The target is a DUF5678 domain-containing protein from Chloroflexota.

Target sequence: MDVIVLRSDLRETLKKDAEQEARSVNDLVNEAVEHYLRERQQAKLDTEIAAYEAMHDELRQKYLGEWVAVHDQKLVEHDSDGLALYRRVRARFGRISVLIRQVTEESVEEVWIRTPSTGKIAP

Starting minibinder sequence: NNDSKRLPLAPVALYIDLNGDGARVDAKVGNGPWRTIFDEVTESDDPDIDFRRLQAKQEEAIRKFLEELAQ

Predicted structure:
């Protein structure tokens, strides 16, 4: 069993925060690590999305309406059946950020809606 | 709600991502910034359950977002 050691300055800061929030240091560490790992997976997904966009003209010509999987910036799988594709990706790569989506005519979908005003929609 | 002839039309761009560890939806209204409106991770060892659940939740999130914009 491996032991993970925190730097003393981090450990002391976490102890102080844990006391102020009435939480355990273990809970704070787990939360921070989960957040870090999630951010890494989101960053990876962003790179695969960019790769899909760069390949979109080719994918549209060959696989319009099919499902594709993009991993390490490459097309690694495709299938007309999205569930079949998802099963294979999960079996081959596990639970990592492999982009899985249907190939659409435009790389980004737009929908037009009626709104009360643009001021009410602003973020 | 959706049948209001007098309201201005606004484009909503959607990026809809399913992936091996979860699902995400990003949306942009008009010239505004991109926002993540849905982000969940897989919860099951059964990919069939995750595939159906995450897709259904993406559709629900998009529907709710568009309905709220139309109000």

Every structure and outcome described here is a model's prediction, and none has been measured.

The first variant makes two replacements in the binder, A10->H and S44->I, and the prediction is a large loss in affinity. In the starting design, A10 pairs its strand backbone with target I113, while the backbone of loop residue S44 hydrogen-bonds to target R90 and R95. The variant cannot be placed reliably on the target. Either bulkier side chain could be responsible, and the starting design remains the running best.

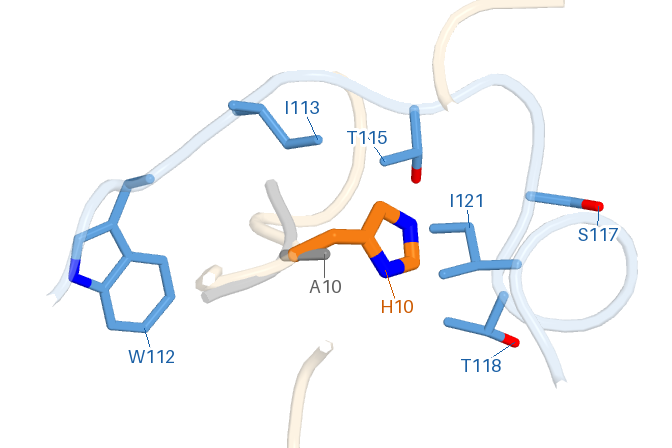
A10->H overlaid on the earlier pose near target W112, I113 and T115, with the old side chain gray, the new one orange and target residues blue. Here and below, any dashes link polar atoms that lie close in one sampled model; the description keeps to bonds found in a majority of the models.

In this model, S4->T appears to leave the binder no better or worse at binding. Neither small hydroxyl side chain makes lasting contact with the target from this part of the N-terminal loop, and serine stays.

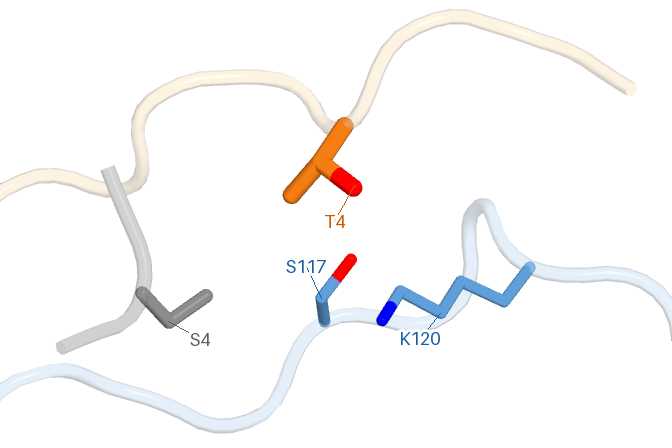
S4->T with target S117 and K120, the old binder overlaid on the new pose.

Carrying L7->M, the binder is predicted to be unchanged in binding. The loop leucine rests against target T115 and P116, and methionine, also hydrophobic, does the same, while a backbone hydrogen bond to target R114 gives way to packing. The replacement is not kept.

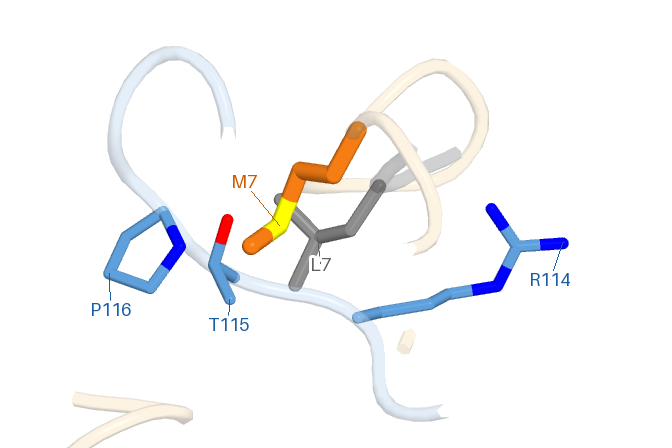
L7->M beside target R114, T115 and P116.

The variant with L9->P and L69->A is computed to bind much like the running best, and is set aside. Binder L9, in the first strand, and L69, in the helix, both lie against target I113. Their smaller successors only graze it, so neither leucine seems essential.

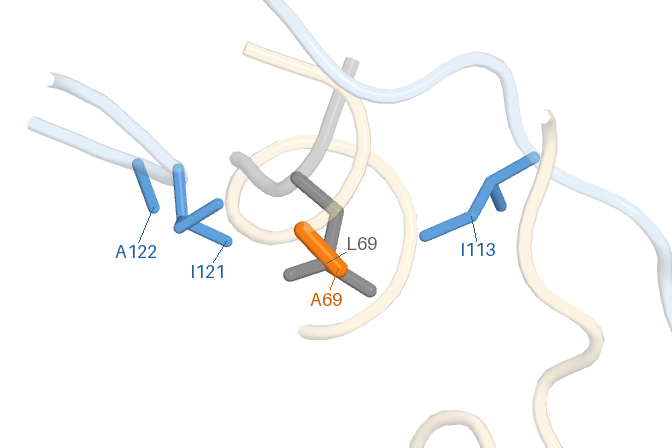
L69->A near target I113, I121 and A122.

With L54->E, the binder is expected to bind less readily, and leucine stays. This helix residue only brushes target Y86, and glutamate only brushes target R90. Yet the pose shifts, and binder G20 loses its backbone hydrogen bonds to target I96 and V98. The leucine may support the interface indirectly, in a way that a charged side chain cannot.

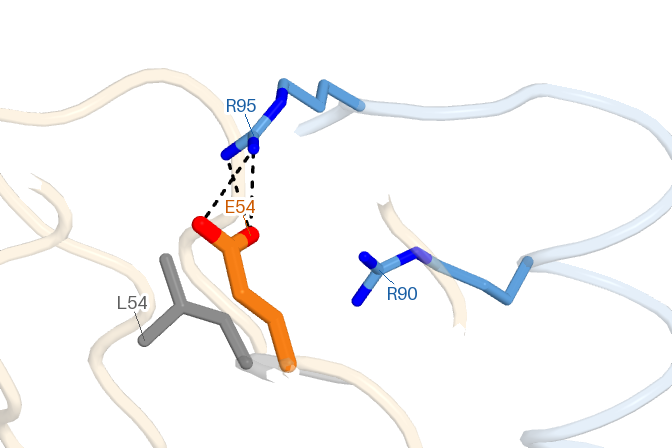
L54->E with target R90 and R95, the old binder overlaid on the new pose.

For P47->E, the model points to a probable loss in affinity. The proline, in the binder's helix, nestles against Y86, R87 and R90 of a target helix. Glutamate might seem suited to those arginines, but the binder docks differently and E47 merely skims target R95. A compact nonpolar ring apparently fits better, and proline is retained.

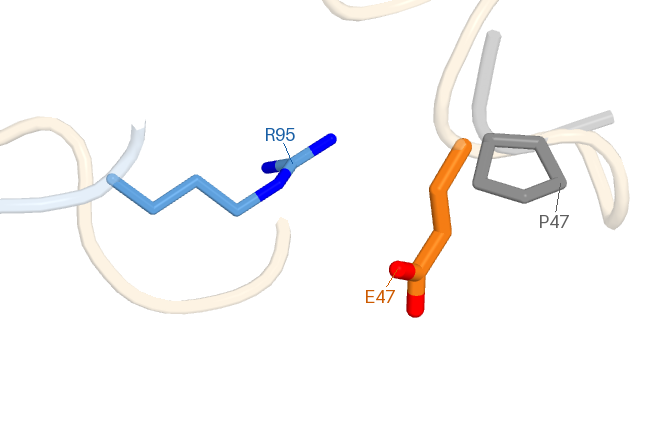
P47->E with target R95, the old binder overlaid on the new pose.

In this model, Y15->F with L18->R appears to leave the binder far worse at binding. In the first strand, Y15 contacts target I49, E53 and V108, while L18 touches target Y86 and pairs backbones with target I100. No dependable pose emerges, and the pair is dropped. A new charge at a nonpolar contact is a plausible cause, but the missing hydroxyl cannot be excluded.

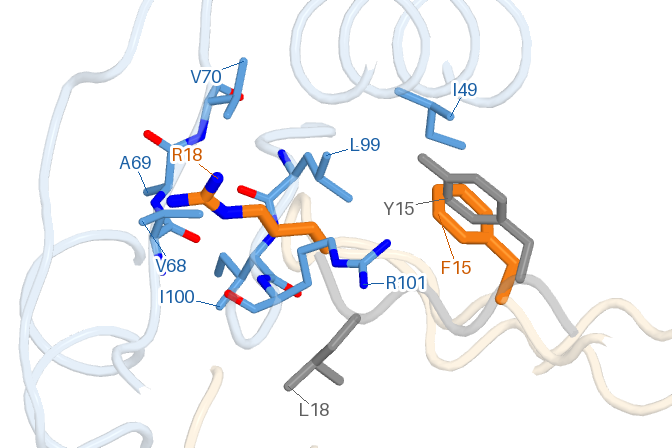
Y15->F and L18->R overlaid on the earlier pose near target I49, L99, I100 and R101.

Carrying A10->V and G20->N, the binder matches the running best in predicted binding. Valine preserves the backbone pairing with target I113. Asparagine, in the loop after the first strand, adds packing against target V89 and R90 and hydrogen-bonds to the target backbone at G94, I96 and V98. Binder D39, however, loses its salt bridge to target R38. The extra contacts bring no net benefit, and neither replacement is kept.

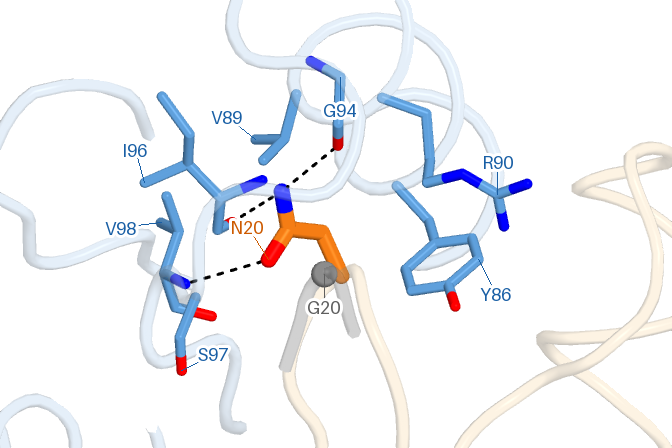
G20->N among target V89, R90, G94, I96 and V98.

The T42->V variant is modelled as binding no differently from the running best, which stands. Valine resembles the loop threonine in shape but lacks its hydroxyl, and the hydrogen bonds to target R95 fade to a glancing contact. They appear to contribute little.

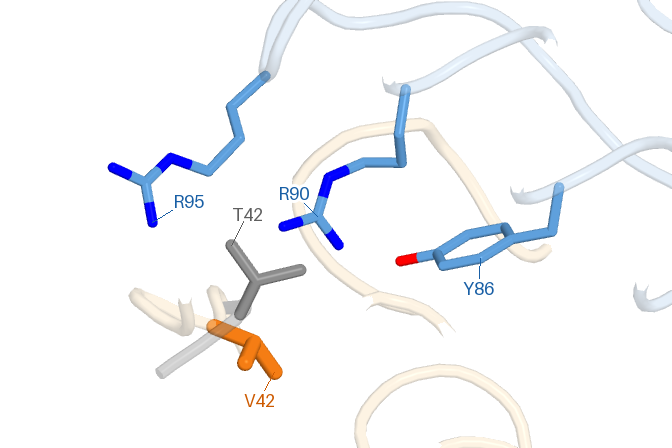
T42->V near target Y86, R90 and R95.

With D48->H, the binder is predicted to bind far less readily. The helix aspartate lies against target L83 and forms a salt bridge with target R87, whereas the histidine variant finds no convincing placement. Histidine is larger and lacks the negative charge, suggesting that charge pairing, fit or both matter here. Aspartate stays.

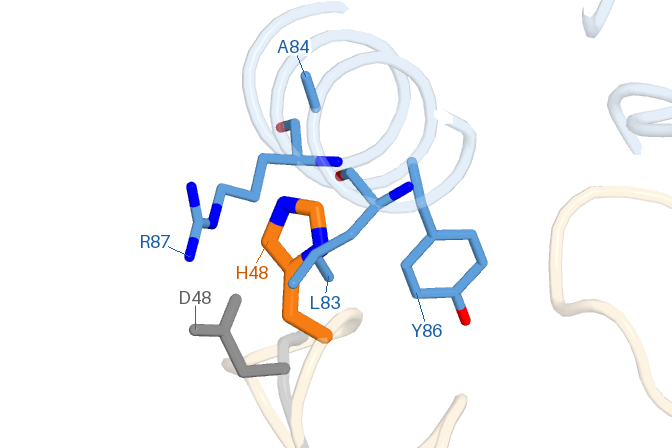
D48->H overlaid on the earlier pose near target L83, Y86 and R87.

For Y15->E with N19->P, the computed result is a large loss in affinity. Binder Y15 gives up target I49, E53 and V108, and position 19 leaves target L45 and S97, as the binder settles into another pose. Glutamate removes an aromatic surface and could repel target E53, while proline could distort the strand. Their effects cannot be separated, and both are discarded.

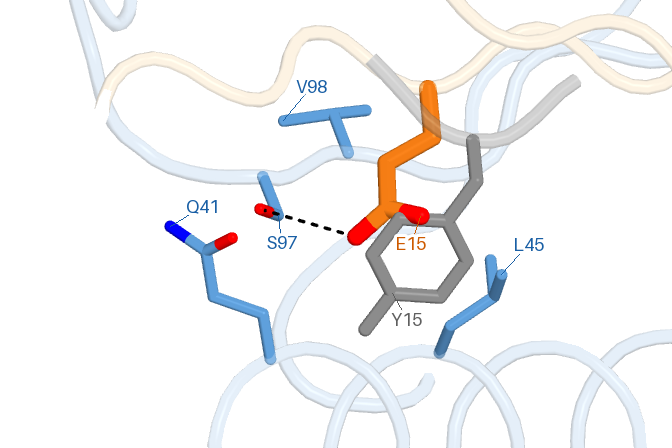
Y15->E with target Q41, L45, S97 and V98, the old binder overlaid on the new pose.

In this model, R6->G with D21->N appears to leave the binder better at binding. Loop position 6 has no persistent target contact before or after. At loop position 21, the neutral amide gives up a salt bridge with target R38, hydrogen-bonds to target Q41 and keeps the backbone pairing with target I96. The backbone of binder N19 also gains a hydrogen bond to target Y86. Neither replacement can be credited alone, and both enter the running best.

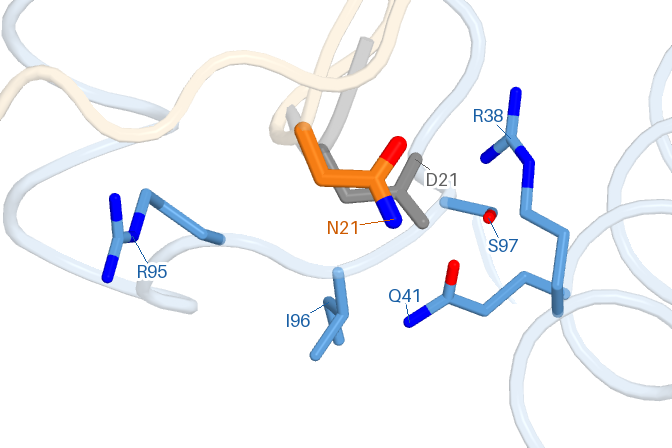
D21->N among target R38, Q41, R95, I96 and S97.

Carrying G20->P, the binder is improved in predicted binding. Glycine offers only backbone hydrogen bonds, to target R90, I96 and V98. Proline trades these for packing against target V89, R90, R95 and V98, and binder N21 exchanges its bonds to target Q41 and I96 for one to the backbone of target R95. Asparagine reaches much the same patch without a gain, though in a different background, so the advantage may lie in proline's rigidity and nonpolar ring. This variant becomes the running best.

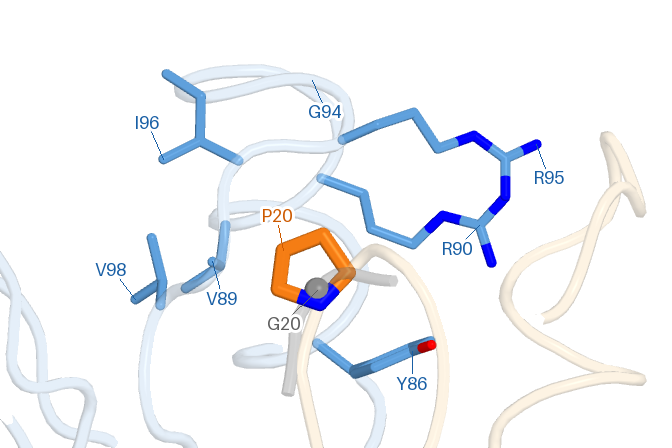
G20->P among target V89, R90, R95 and V98.

The N1->S variant is expected to bind about as well as the running best, and is not adopted. The binder's first residue loses its contact with target W112 while binder L9 gains one, so the terminal contact seems dispensable.

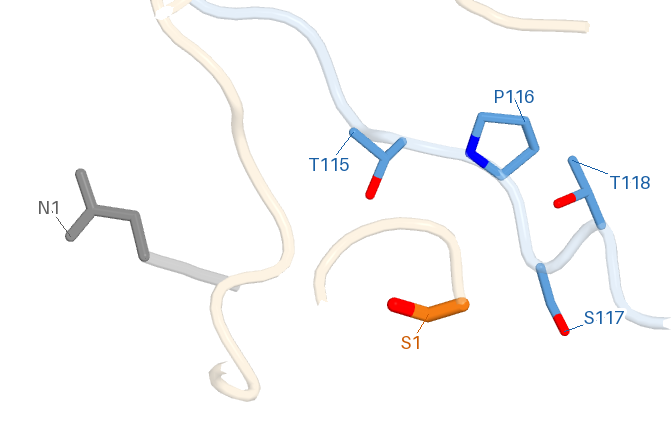
N1->S with target T115, P116 and S117, the old binder overlaid on the new pose.

With L7->S and P8->K, the binder is computed to bind as before. In the N-terminal loop, serine replaces leucine's packing against target R114 with a hydrogen bond, and lysine maintains proline's backbone bonds to target T115. Neither is carried forward.

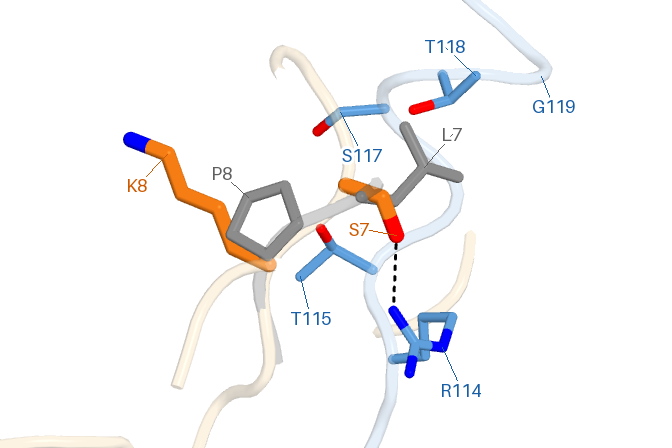
L7->S and P8->K near target R114, T115 and S117.

For P8->K alone, the prediction is a probable loss in affinity. Lysine still pairs backbones with target T115 and now touches target S117. Farther away, contacts rearrange: binder P20 trades target V89 for I100, and binder N21 loses its bond to the backbone of target R95. Proline may usefully restrain the N-terminal loop, with S7 offsetting its absence in the preceding variant, though the contacts do not settle how. Proline stays.

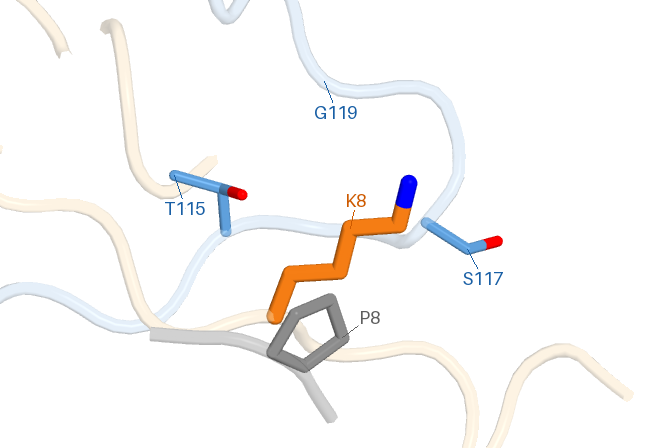
P8->K near target T115, S117 and G119.

In this model, N2->H appears to leave binding neither better nor worse. Neither residue engages the target steadily from the binder's terminal loop. Binder Y15 loses a hydrogen bond to target E53 at no evident cost, and the running best stands.

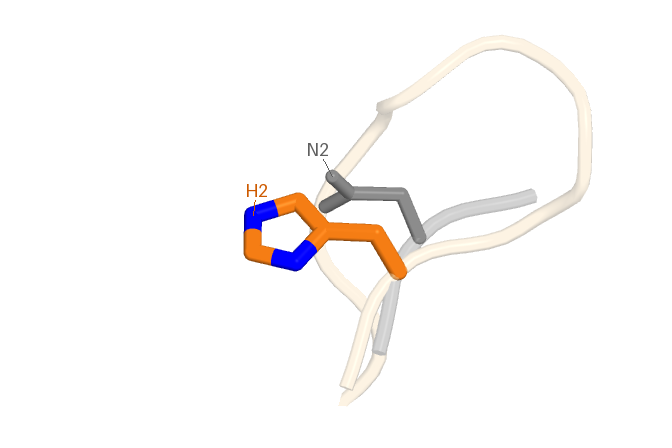
N2->H, with no target residue close enough to be drawn.

The best design overall carries R6->G, G20->P and D21->N. It is predicted to bind far better than the starting design, through a confidently modelled interface.

Final sequence: NNDSKGLPLAPVALYIDLNPNGARVDAKVGNGPWRTIFDEVTESDDPDIDFRRLQAKQEEAIRKFLEELAQ

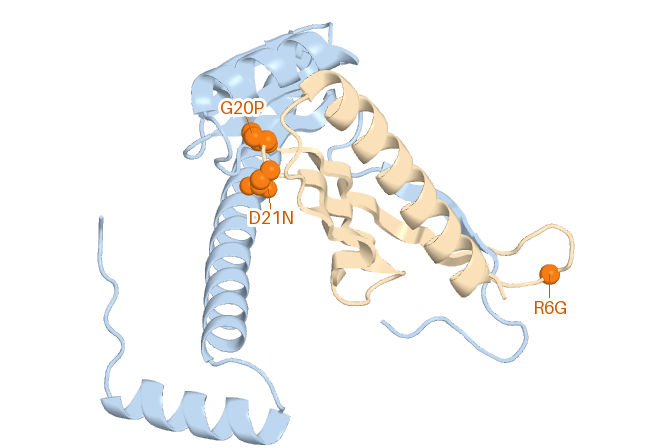
The final complex, with the target pale blue, the binder pale orange and the side chains that differ from the start as orange spheres.

Against this target, the predictions favor an extended binder segment that pairs backbones with the target: binder P8, A10, V12 and L14 with target T115, I113, V111 and E109, and binder L18 with target I100. Along it, the favored design has an aromatic Y15 against target I49, E53 and V108, and a hydrophobic residue at 18. The following loop does best with proline at 20, against target V89, R90 and V98, and a neutral amide at 21, although the amide's benefit is seen only together with R6->G.

The predictions also favor a binder helix that complements the target surface from L83 to R90, with a compact proline at 47 and an acidic residue at 48 facing target R87. Binder D50 pairs with target R90 and binder F51 lies against target W67, L83 and Y86. Elsewhere, binder R24 and D39 form salt bridges with target D46 and R38. These four positions are untested by replacement.

The model is largely indifferent to the replacements tried at binder positions 1, 2, 4, 9, 42 and 69. It disfavors glutamate at 47 or 54, histidine at 48, and lysine at 8 on its own. Paired replacements also counsel against histidine at 10 with isoleucine at 44, and against introducing charge or proline at strand positions 15, 18 and 19.